# A nanobody against PAI 1, one side chain at a time

A methionine on one helix of the protease synthase and sporulation negative regulatory protein PAI 1 lay at the heart of the site, with several hydrophobic side chains of the starting nanobody gathered around it. All structures and outcomes here were computed, so statements about binding describe modelled interface quality that no experiment has checked.

Target sequence: MIKITEASIEDIAKIQEIAHITWPITYGEILTKEQLDYMLDLIYSDEALSKQIQNKEQLFYMISDADSIIGFIGIEHNYKNEAITKIHKIYLLPETQGKGFGKIVFEEIAKMALENNSNELLLNVNRFNTALNFYKKLGFEIKETVDIEIGNGYLMEDYVMGKKI

Starting nanobody: QVQLVESGGGLVQAGGSLRLSCAASGRDISDYLVGWFRQAPGKERDIVAAILGSDGNTYYADSVKGRFTISRDNAKNTVYLQMNSLKPEDTAVYYCNAFNPQNQTQFGPFSWGQGTQVTVSS

Co-folded model of the target and the binder:
């Protein structure tokens, strides 16, 4: 039985553990080892996570199957003062792959979003991220493209995807 | 949209100092993870230093610890790399990059600009 429960400061060590397992698998073909190392050290430090959780900058939730923690998510309700729940991060341990847990987790997120008066889920996804096809299969549709210029006019292309619930 | 511009490179004698600037426009990067990278001839692009937020949450490669300092001026939307006690092995093109750590589903490959050349002579 998949359950989603609000994370607290007590969960920081587990969040760090999951990130250190999932990031090399998820991003290892698009980031160098050096990029993985420094980004994990800074983004998932005790200080950074404590600030985000205590200040409610983003709501963190632990994902469990029975009594085992298998992942975490970061979301934001009432995104930009709309009836929208924004999904900022979602990570599942690799042992969950191929078991349909991703779909079940997104169904639980939708249920939580409805309980928080949202009628739409929103997420950004990089155009080169293989998860793009997974989100399309879940019923997300591309709503817009967001370009980021880096340095001398280089662009990073992201999609904003949405799903009515 | 965020536009980043690297500047401040040049030719300097060993033991000298330079300050590189990574200036952002189009979006406030106060809470972004900003990294400085370098690529020497014939080598891979390596992380040099990074800063997250305004609190001095920083990372330094071992080769530059104690000599380089990364800092942020949020009023100017700019991240600096102060390079002291420069050595010939610091010669490289230096690049910056910025990432919003709050929004990780958008994460993907970095794009790189032209950078700024640093040349350290003996």
């Amino acid at each position: 039985m998949i359950k989603i429960t609000e994370a607290s400061i007590e969960d920081i060590a587990k969040i760090q553990e999951i990130a250190h397992i999932t990031w090399p698998i998820t991003y290892g073909e698009i980031l160098t080892k050096e990029q993985l190392d420094y980004m994990l050290d800074l983004i998932y430090s005790d200080e950074a996570l404590s600030k985000q959780i205590q200040n409610k900058e983003q709501l963190f939730y632990m994902i469990s199957d029975a009594d085992s923690i298998i992942g975490f998510i970061g979301i934001e309700h009432n995104y930009k003062n709309e009836a929208i729940t924004k999904i900022h991060k979602i990570y599942l341990l690799p042992e969950t792959q191929g078991k349909g847990f991703g779909k079940i987790v997104f169904e639980e997120i939708a249920k939580m979003a409805l309980e928080n008066n949202s009628n739409e889920l929103l997420l950004n996804v990089n155009r080169f991220n293989t998860a793009l096809n997974f989100y399309k299969k879940l019923g997300f549709e591309i709503k817009e493209t967001v370009d980021i210029e880096i340095g001398n006019g280089y662009l990073m292309e992201d999609y904003v995807m949405g799903k009515k619930i | 949209q965020v536009q980043l511009v690297e500047s401040g490179g040049g030719l300097v004698q060993a033991g000298g100092s330079l300050r590189l600037s990574c200036a952002a426009s189009g979006r406030d990067i106060s809470d972004y993870l900003v990294g400085w990278f370098r690529q020497a001839p014939g080598k891979e692009r390596d992380i040099v230093a990074a800063i997250l937020g305004s609190d001095g949450n920083t990372y330094y490669a071992d080769s530059v610890k104690g000599r380089f300092t990364i800092s942020r001026d949020n009023a100017k939307n700019t991240v600096y790399l102060q390079m002291n006690s420069l050595k010939p092995e610091d010669t490289a093109v230096y690049y910056c990059n910025a990432f919003n750590p709050q929004n990780q589903t958008q994460f993907g490959p970095f794009s790189w600009g032209q950078g700024t050349q640093v040349t350290v002579s003996s």

Numbering runs sequentially along each chain, without an antibody scheme. The nanobody covered a helical face containing target Tyr38, Met39, Leu42 and Ile43, while its third binding loop, CDR3, reached across to the strands bearing target His88 and Asn124. Each round made one mutation in the baseline, the best design up to that point, and was judged against it.

## The hydrophobic helix face

The first round, F99M in CDR3, gave a far lower predicted affinity. Binder Phe99 had rested against target Met39 and Ile43, and with methionine there the complex could not be modelled reliably. Methionine is also hydrophobic, but it is flexible and lacks a flat ring, so hydrophobicity alone was apparently not enough.

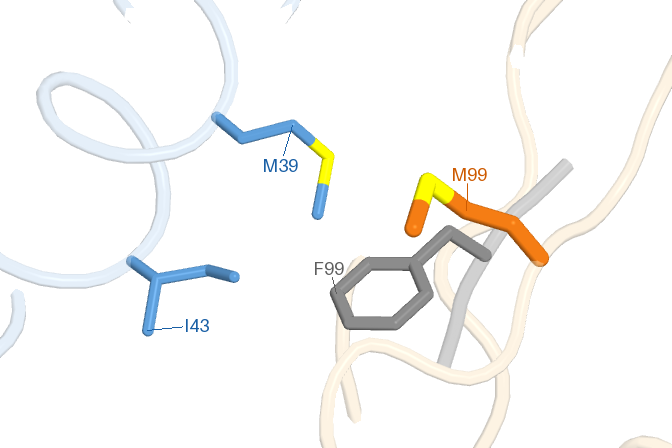
F99M beside target Met39 and Ile43, with the old side chain in gray, the new one in orange and target residues in blue. In every panel, a dashed line is a polar contact in that particular model; the text counts only contacts that most of the models share.

F99Y, at the same position, scored far below the baseline. It too left the binding pose uncertain, although tyrosine keeps the ring that had met target Met39 and Ile43. The added hydroxyl may have lacked room or a polar partner. Together, the two substitutions suggested a need for both the shape and the nonpolar character of phenylalanine.

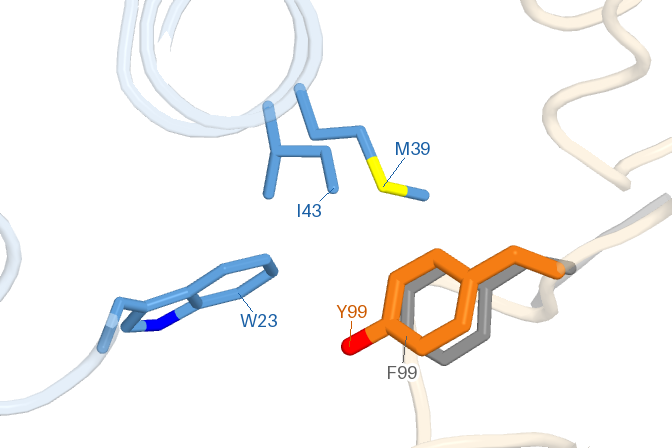
F99Y with target Trp23, Met39 and Ile43.

In CDR2, L52V was computed to be strongly unfavorable. Binder Leu52 had leaned on target Leu42, and the valine variant yielded no dependable complex. Valine is shorter and branches closer to the backbone, so it may have failed to reach the helix. The starting design remained the baseline.

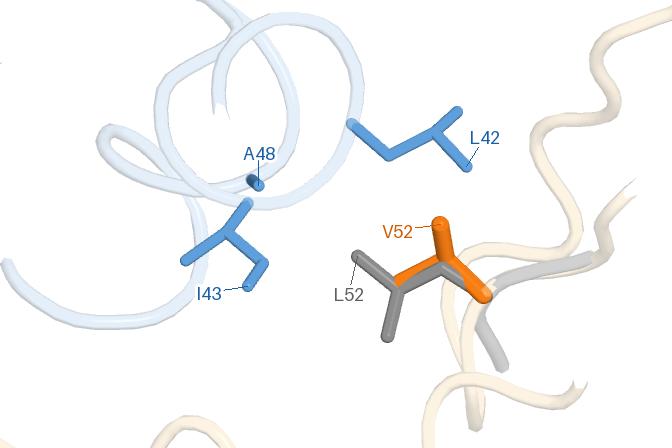
L52V laid onto the earlier pose, near target Leu42, Ile43 and Ala48.

## Polar borders of the site

With Q102K in CDR3, predicted affinity was higher. Binder Gln102 had hydrogen-bonded to target Glu57 and made backbone hydrogen bonds with Gln58, His88 and Lys89. Lysine kept those with Gln58 and Lys89, bonded to the backbone of Glu57, lay against Gln58 and His88, and formed a salt bridge with target Glu76. Binder Gln104 also gained packing against target Tyr91.

A long, positively charged side chain plausibly suited this spot because it could reach the acid while its carbon chain touched the neighbors. Q102K was carried into the baseline.

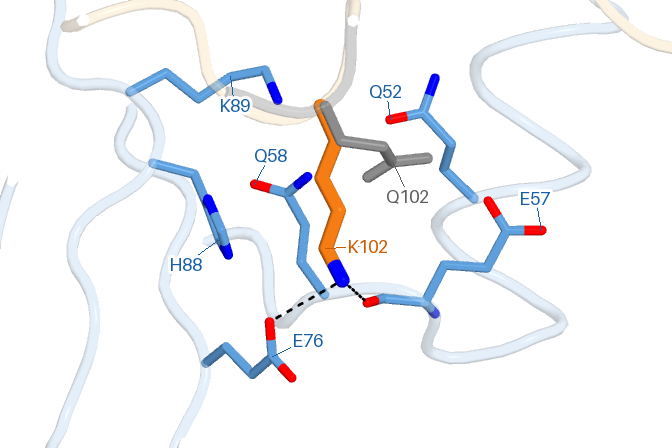
Q102K among target Glu57, Gln58, Glu76, His88 and Lys89.

N57R in CDR2 was expected to hurt considerably. Binder Asn57 had sat against target Leu42, whereas the arginine variant could not be placed on the target with confidence. Acidic target residues lay nearby, but the much longer side chain may have been hard to accommodate beside the helix.

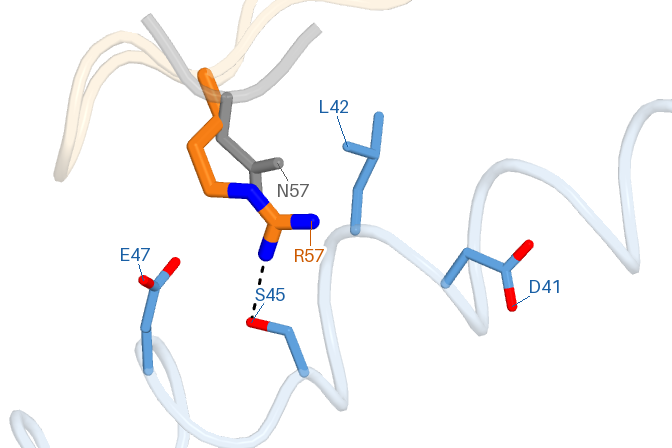
N57R near target Asp41, Leu42, Ser45 and Glu47.

Back in CDR3, N103D scored below the baseline. Binder Asn103 had only grazed target Lys86 and His88, and aspartate formed a salt bridge with Lys86. The new contact did not explain the decline, though a charged group pays a price for shedding water that an ion pair does not always repay.

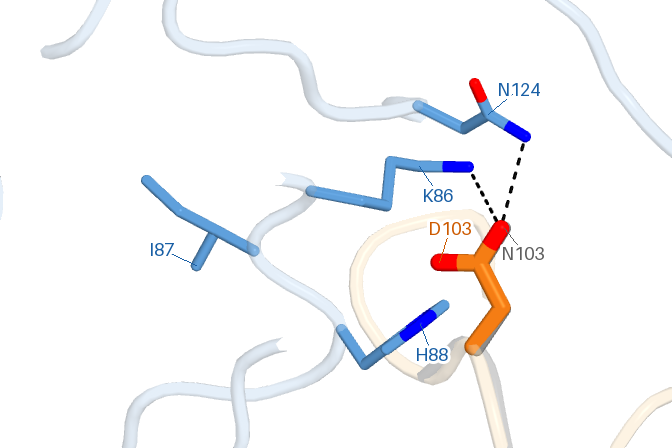
N103D beside target Lys86, Ile87, His88 and Asn124.

## CDR3 beside target Ile30

Predicted affinity fell sharply with P109G. Binder Pro109 had nestled against target Ile30 and Phe128, and no trustworthy pose emerged with glycine. The exchange removed a small nonpolar surface and replaced the most constrained backbone with the most flexible, either of which could have unsettled the loop.

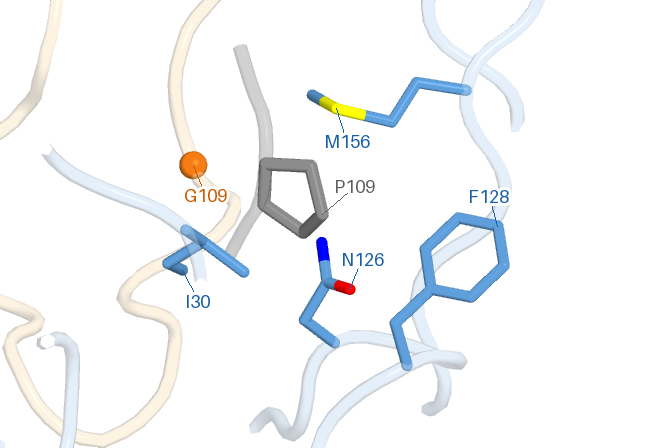
P109G laid onto the earlier pose, near target Ile30, Asn126, Phe128 and Met156.

F107G was computed to be unfavorable. The ring of binder Phe107 had contacted target Tyr27, Leu31 and Met39, while glycine merely brushed Thr26, Tyr27 and Asn129. Binder Lys102 lost its contact with the target Glu57 backbone and its packing against Gln58, and binder Pro109 left target Ile30. Some contacts appeared, including binder Phe99 against target Trp23, but they seemingly could not replace the ring.

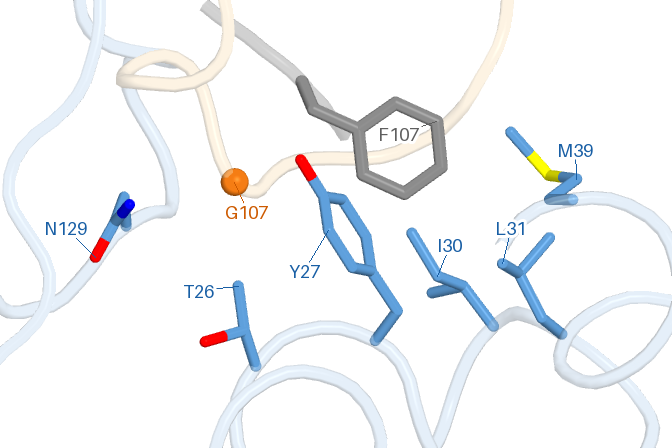
F107G with target Thr26, Tyr27, Ile30, Leu31, Met39 and Asn129.

## CDR2 and CDR1 at the rim

The CDR2 mutation D55V scored above the baseline. Binder Asp55 had no persistent partner, and in the starting design it had sat near the like charge of target Glu47. Valine settled against target Glu47, Ala48 and Lys51. Nearby, binder Ser54 gained a backbone hydrogen bond with target Lys51, and binder Asn57 a hydrogen bond with target Ser45. Farther off, binder Glu6 met target Asn152.

Glutamate and lysine have nonpolar stems, so even this charged surface could host a small hydrophobic group. Removing a negative charge probably contributed too. D55V joined Q102K in the baseline.

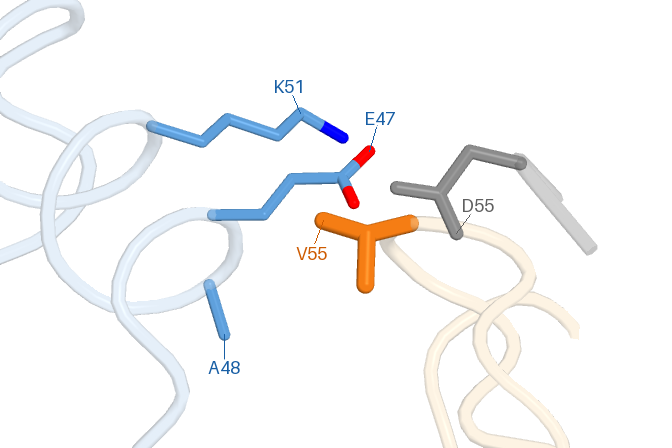
D55V against target Glu47, Ala48 and Lys51.

In CDR1, I29V lowered predicted affinity. Neither isoleucine nor valine held a lasting contact with the target, yet the pose moved. Binder Glu6, Pro109 and Ser111 parted from target Asn152, Ile30 and Tyr154, respectively, while new contacts included binder Tyr59 with target Glu34. The effect was presumably indirect, perhaps through the way isoleucine supported its own loop.

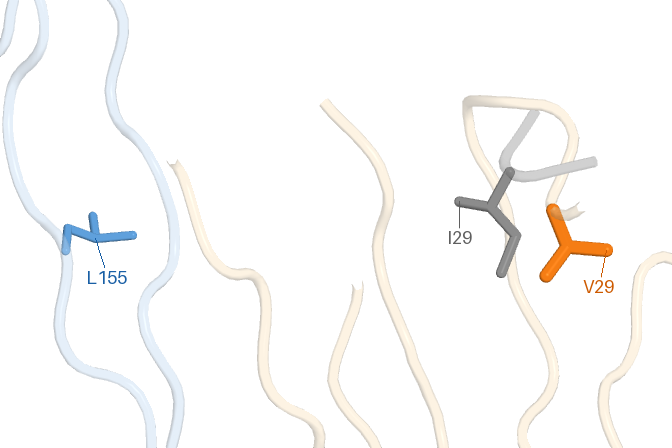
I29V with target Leu155.

## CDR3 along the strands and loops

N103D, now made in the baseline containing Val55, left predicted affinity about the same. Where binder Asn103 had lightly touched target Lys86, Ile87, His88 and Asn124, aspartate made the Lys86 salt bridge and a hydrogen bond to Asn124. Losses elsewhere, including binder Ser54 with target Lys51 and binder Ser111 with target Tyr154, may have offset these. The salt bridge had brought no net gain in either background, and the mutation was not kept.

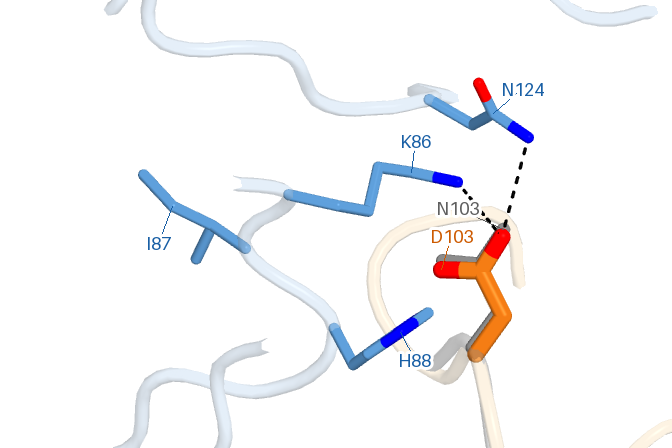
N103D in the Val55 background, with target Lys86, Ile87, His88 and Asn124.

G108D was computed to be highly unfavorable. Binder Gly108 had skimmed target Ile30 and Asn126, and aspartate found no stable partner. The nanobody shifted, losing the same contacts with target Asn152, Ile30 and Tyr154 as in the I29V round. This part of the loop may have needed glycine's small size or its unusual backbone freedom.

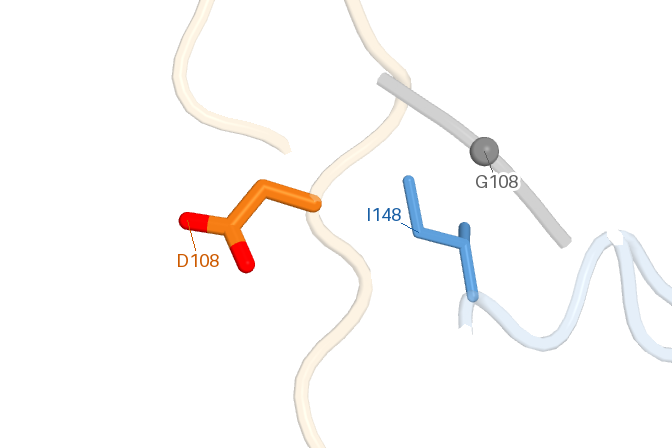
G108D near target Ile148, with the old binder laid onto the new pose.

Next door, P109S was expected to hurt. Binder Pro109 had rested on target Ile30, but serine held no regular contact and the pose again moved. Binder Gln104 and Phe110 picked up target Trp23 and Met39, respectively, while contacts with target Asn152 and Tyr154 disappeared. Like glycine, serine lacks proline's rigid nonpolar ring, which could account for both declines.

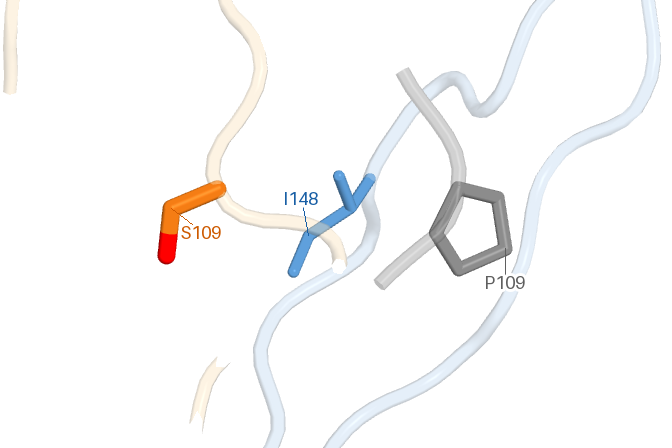
P109S near target Ile148, with the old binder laid onto the new pose.

## From target Met39 to Ser45

Repeated in the Val55 background, N57R scored far below the baseline. Binder Asn57 had touched target Leu42 and hydrogen-bonded to Ser45. This time arginine could be modelled, lying against both residues and forming salt bridges with target Asp41 and Glu47. However, the Ser45 hydrogen bond was gone, as was binder Glu6's contact with target Asn152. These changes did not readily explain so large a drop, but both arginine rounds were consistent with a preference for a compact, neutral residue.

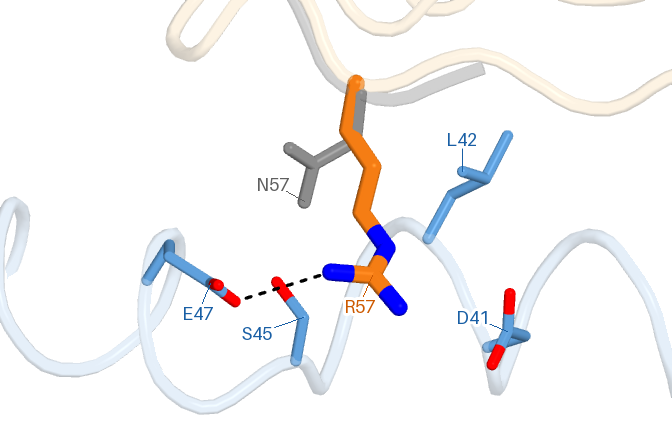
N57R in the Val55 background, with target Asp41, Leu42, Ser45 and Glu47.

For Q104E in CDR3, predicted affinity was lower. Binder Gln104 had hydrogen-bonded to target Tyr44 and Tyr91, made backbone hydrogen bonds with Tyr27 and His88, and lain against Tyr44 and Lys89. Glutamate preserved all this, adding packing against target Trp23 and a salt bridge with Lys89. Elsewhere, binder Phe107 lost target Ile30, binder Glu6 lost target Asn152, and binder Asp46 approached the like-charged target Glu34. Enclosing a charge among aromatic side chains may have cost more than the salt bridge returned.

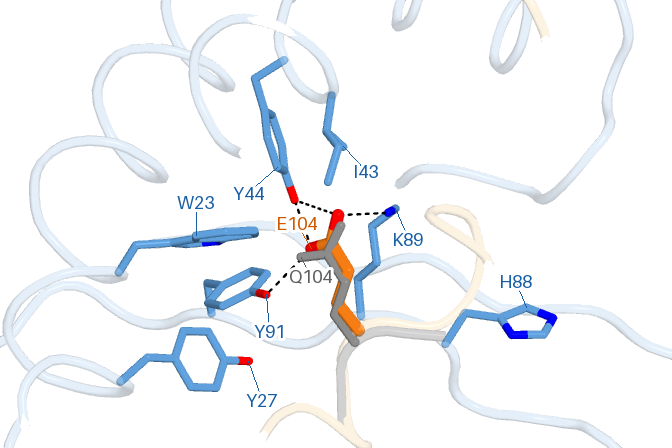
Q104E among target Trp23, Tyr27, Tyr44, His88, Lys89 and Tyr91.

F99P was expected to hurt severely. The contacts of binder Phe99 with target Met39 and Ile43 once more gave way to a complex too uncertain to interpret. Proline removes the aromatic ring and restricts the backbone, and its result fitted the inference from methionine and tyrosine that this position was closely matched to phenylalanine.

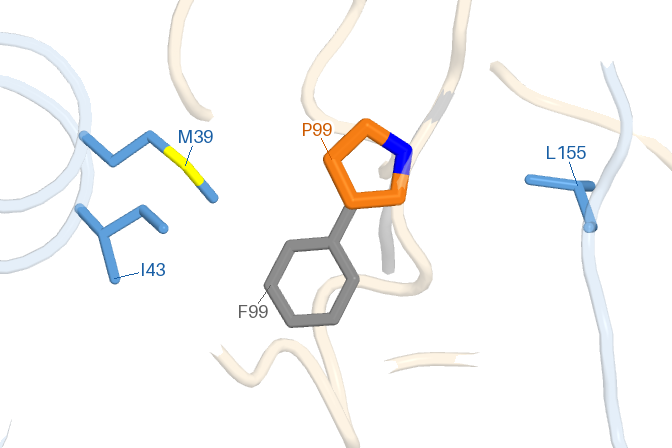
F99P laid onto the earlier pose, near target Met39, Ile43 and Leu155.

## The whole interface

The best design carried D55V and Q102K. Its predicted affinity was far higher than that of the starting nanobody, and its interface was modelled with confidence.

Final nanobody: QVQLVESGGGLVQAGGSLRLSCAASGRDISDYLVGWFRQAPGKERDIVAAILGSVGNTYYADSVKGRFTISRDNAKNTVYLQMNSLKPEDTAVYYCNAFNPKNQTQFGPFSWGQGTQVTVSS

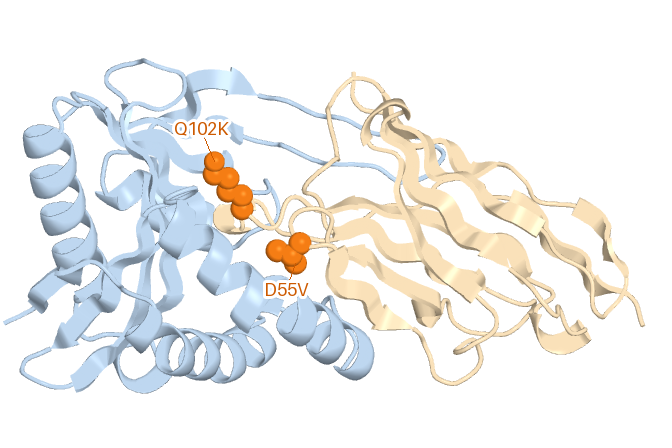
The final complex, with the target in pale blue, the binder in pale orange and the side chains changed by D55V and Q102K as orange spheres.

The predictions favored a closely fitted hydrophobic center: binder Phe99 against target Met39 and Ile43, Leu52 against target Leu42, and Phe107 against target Tyr27, Ile30, Leu31 and Met39. Binder Leu33, Ile47 and Tyr59 also covered the helical face, but were never varied. Binder Gly108, Pro109 and Ile29 were best left alone, probably in part because they shaped their loops.

Around that center, the predictions favored a long positive side chain at binder position 102, reaching target Glu76, and a small hydrophobic one at 55, beside target Glu47, Ala48 and Lys51. Neutral amides suited binder positions 57 and 104, and aspartate offered no advantage at 103. The changes to avoid were shrinking or reshaping the hydrophobic contacts, replacing the CDR3 glycine or its neighboring proline, and adding a charge merely because an opposite one lay within reach.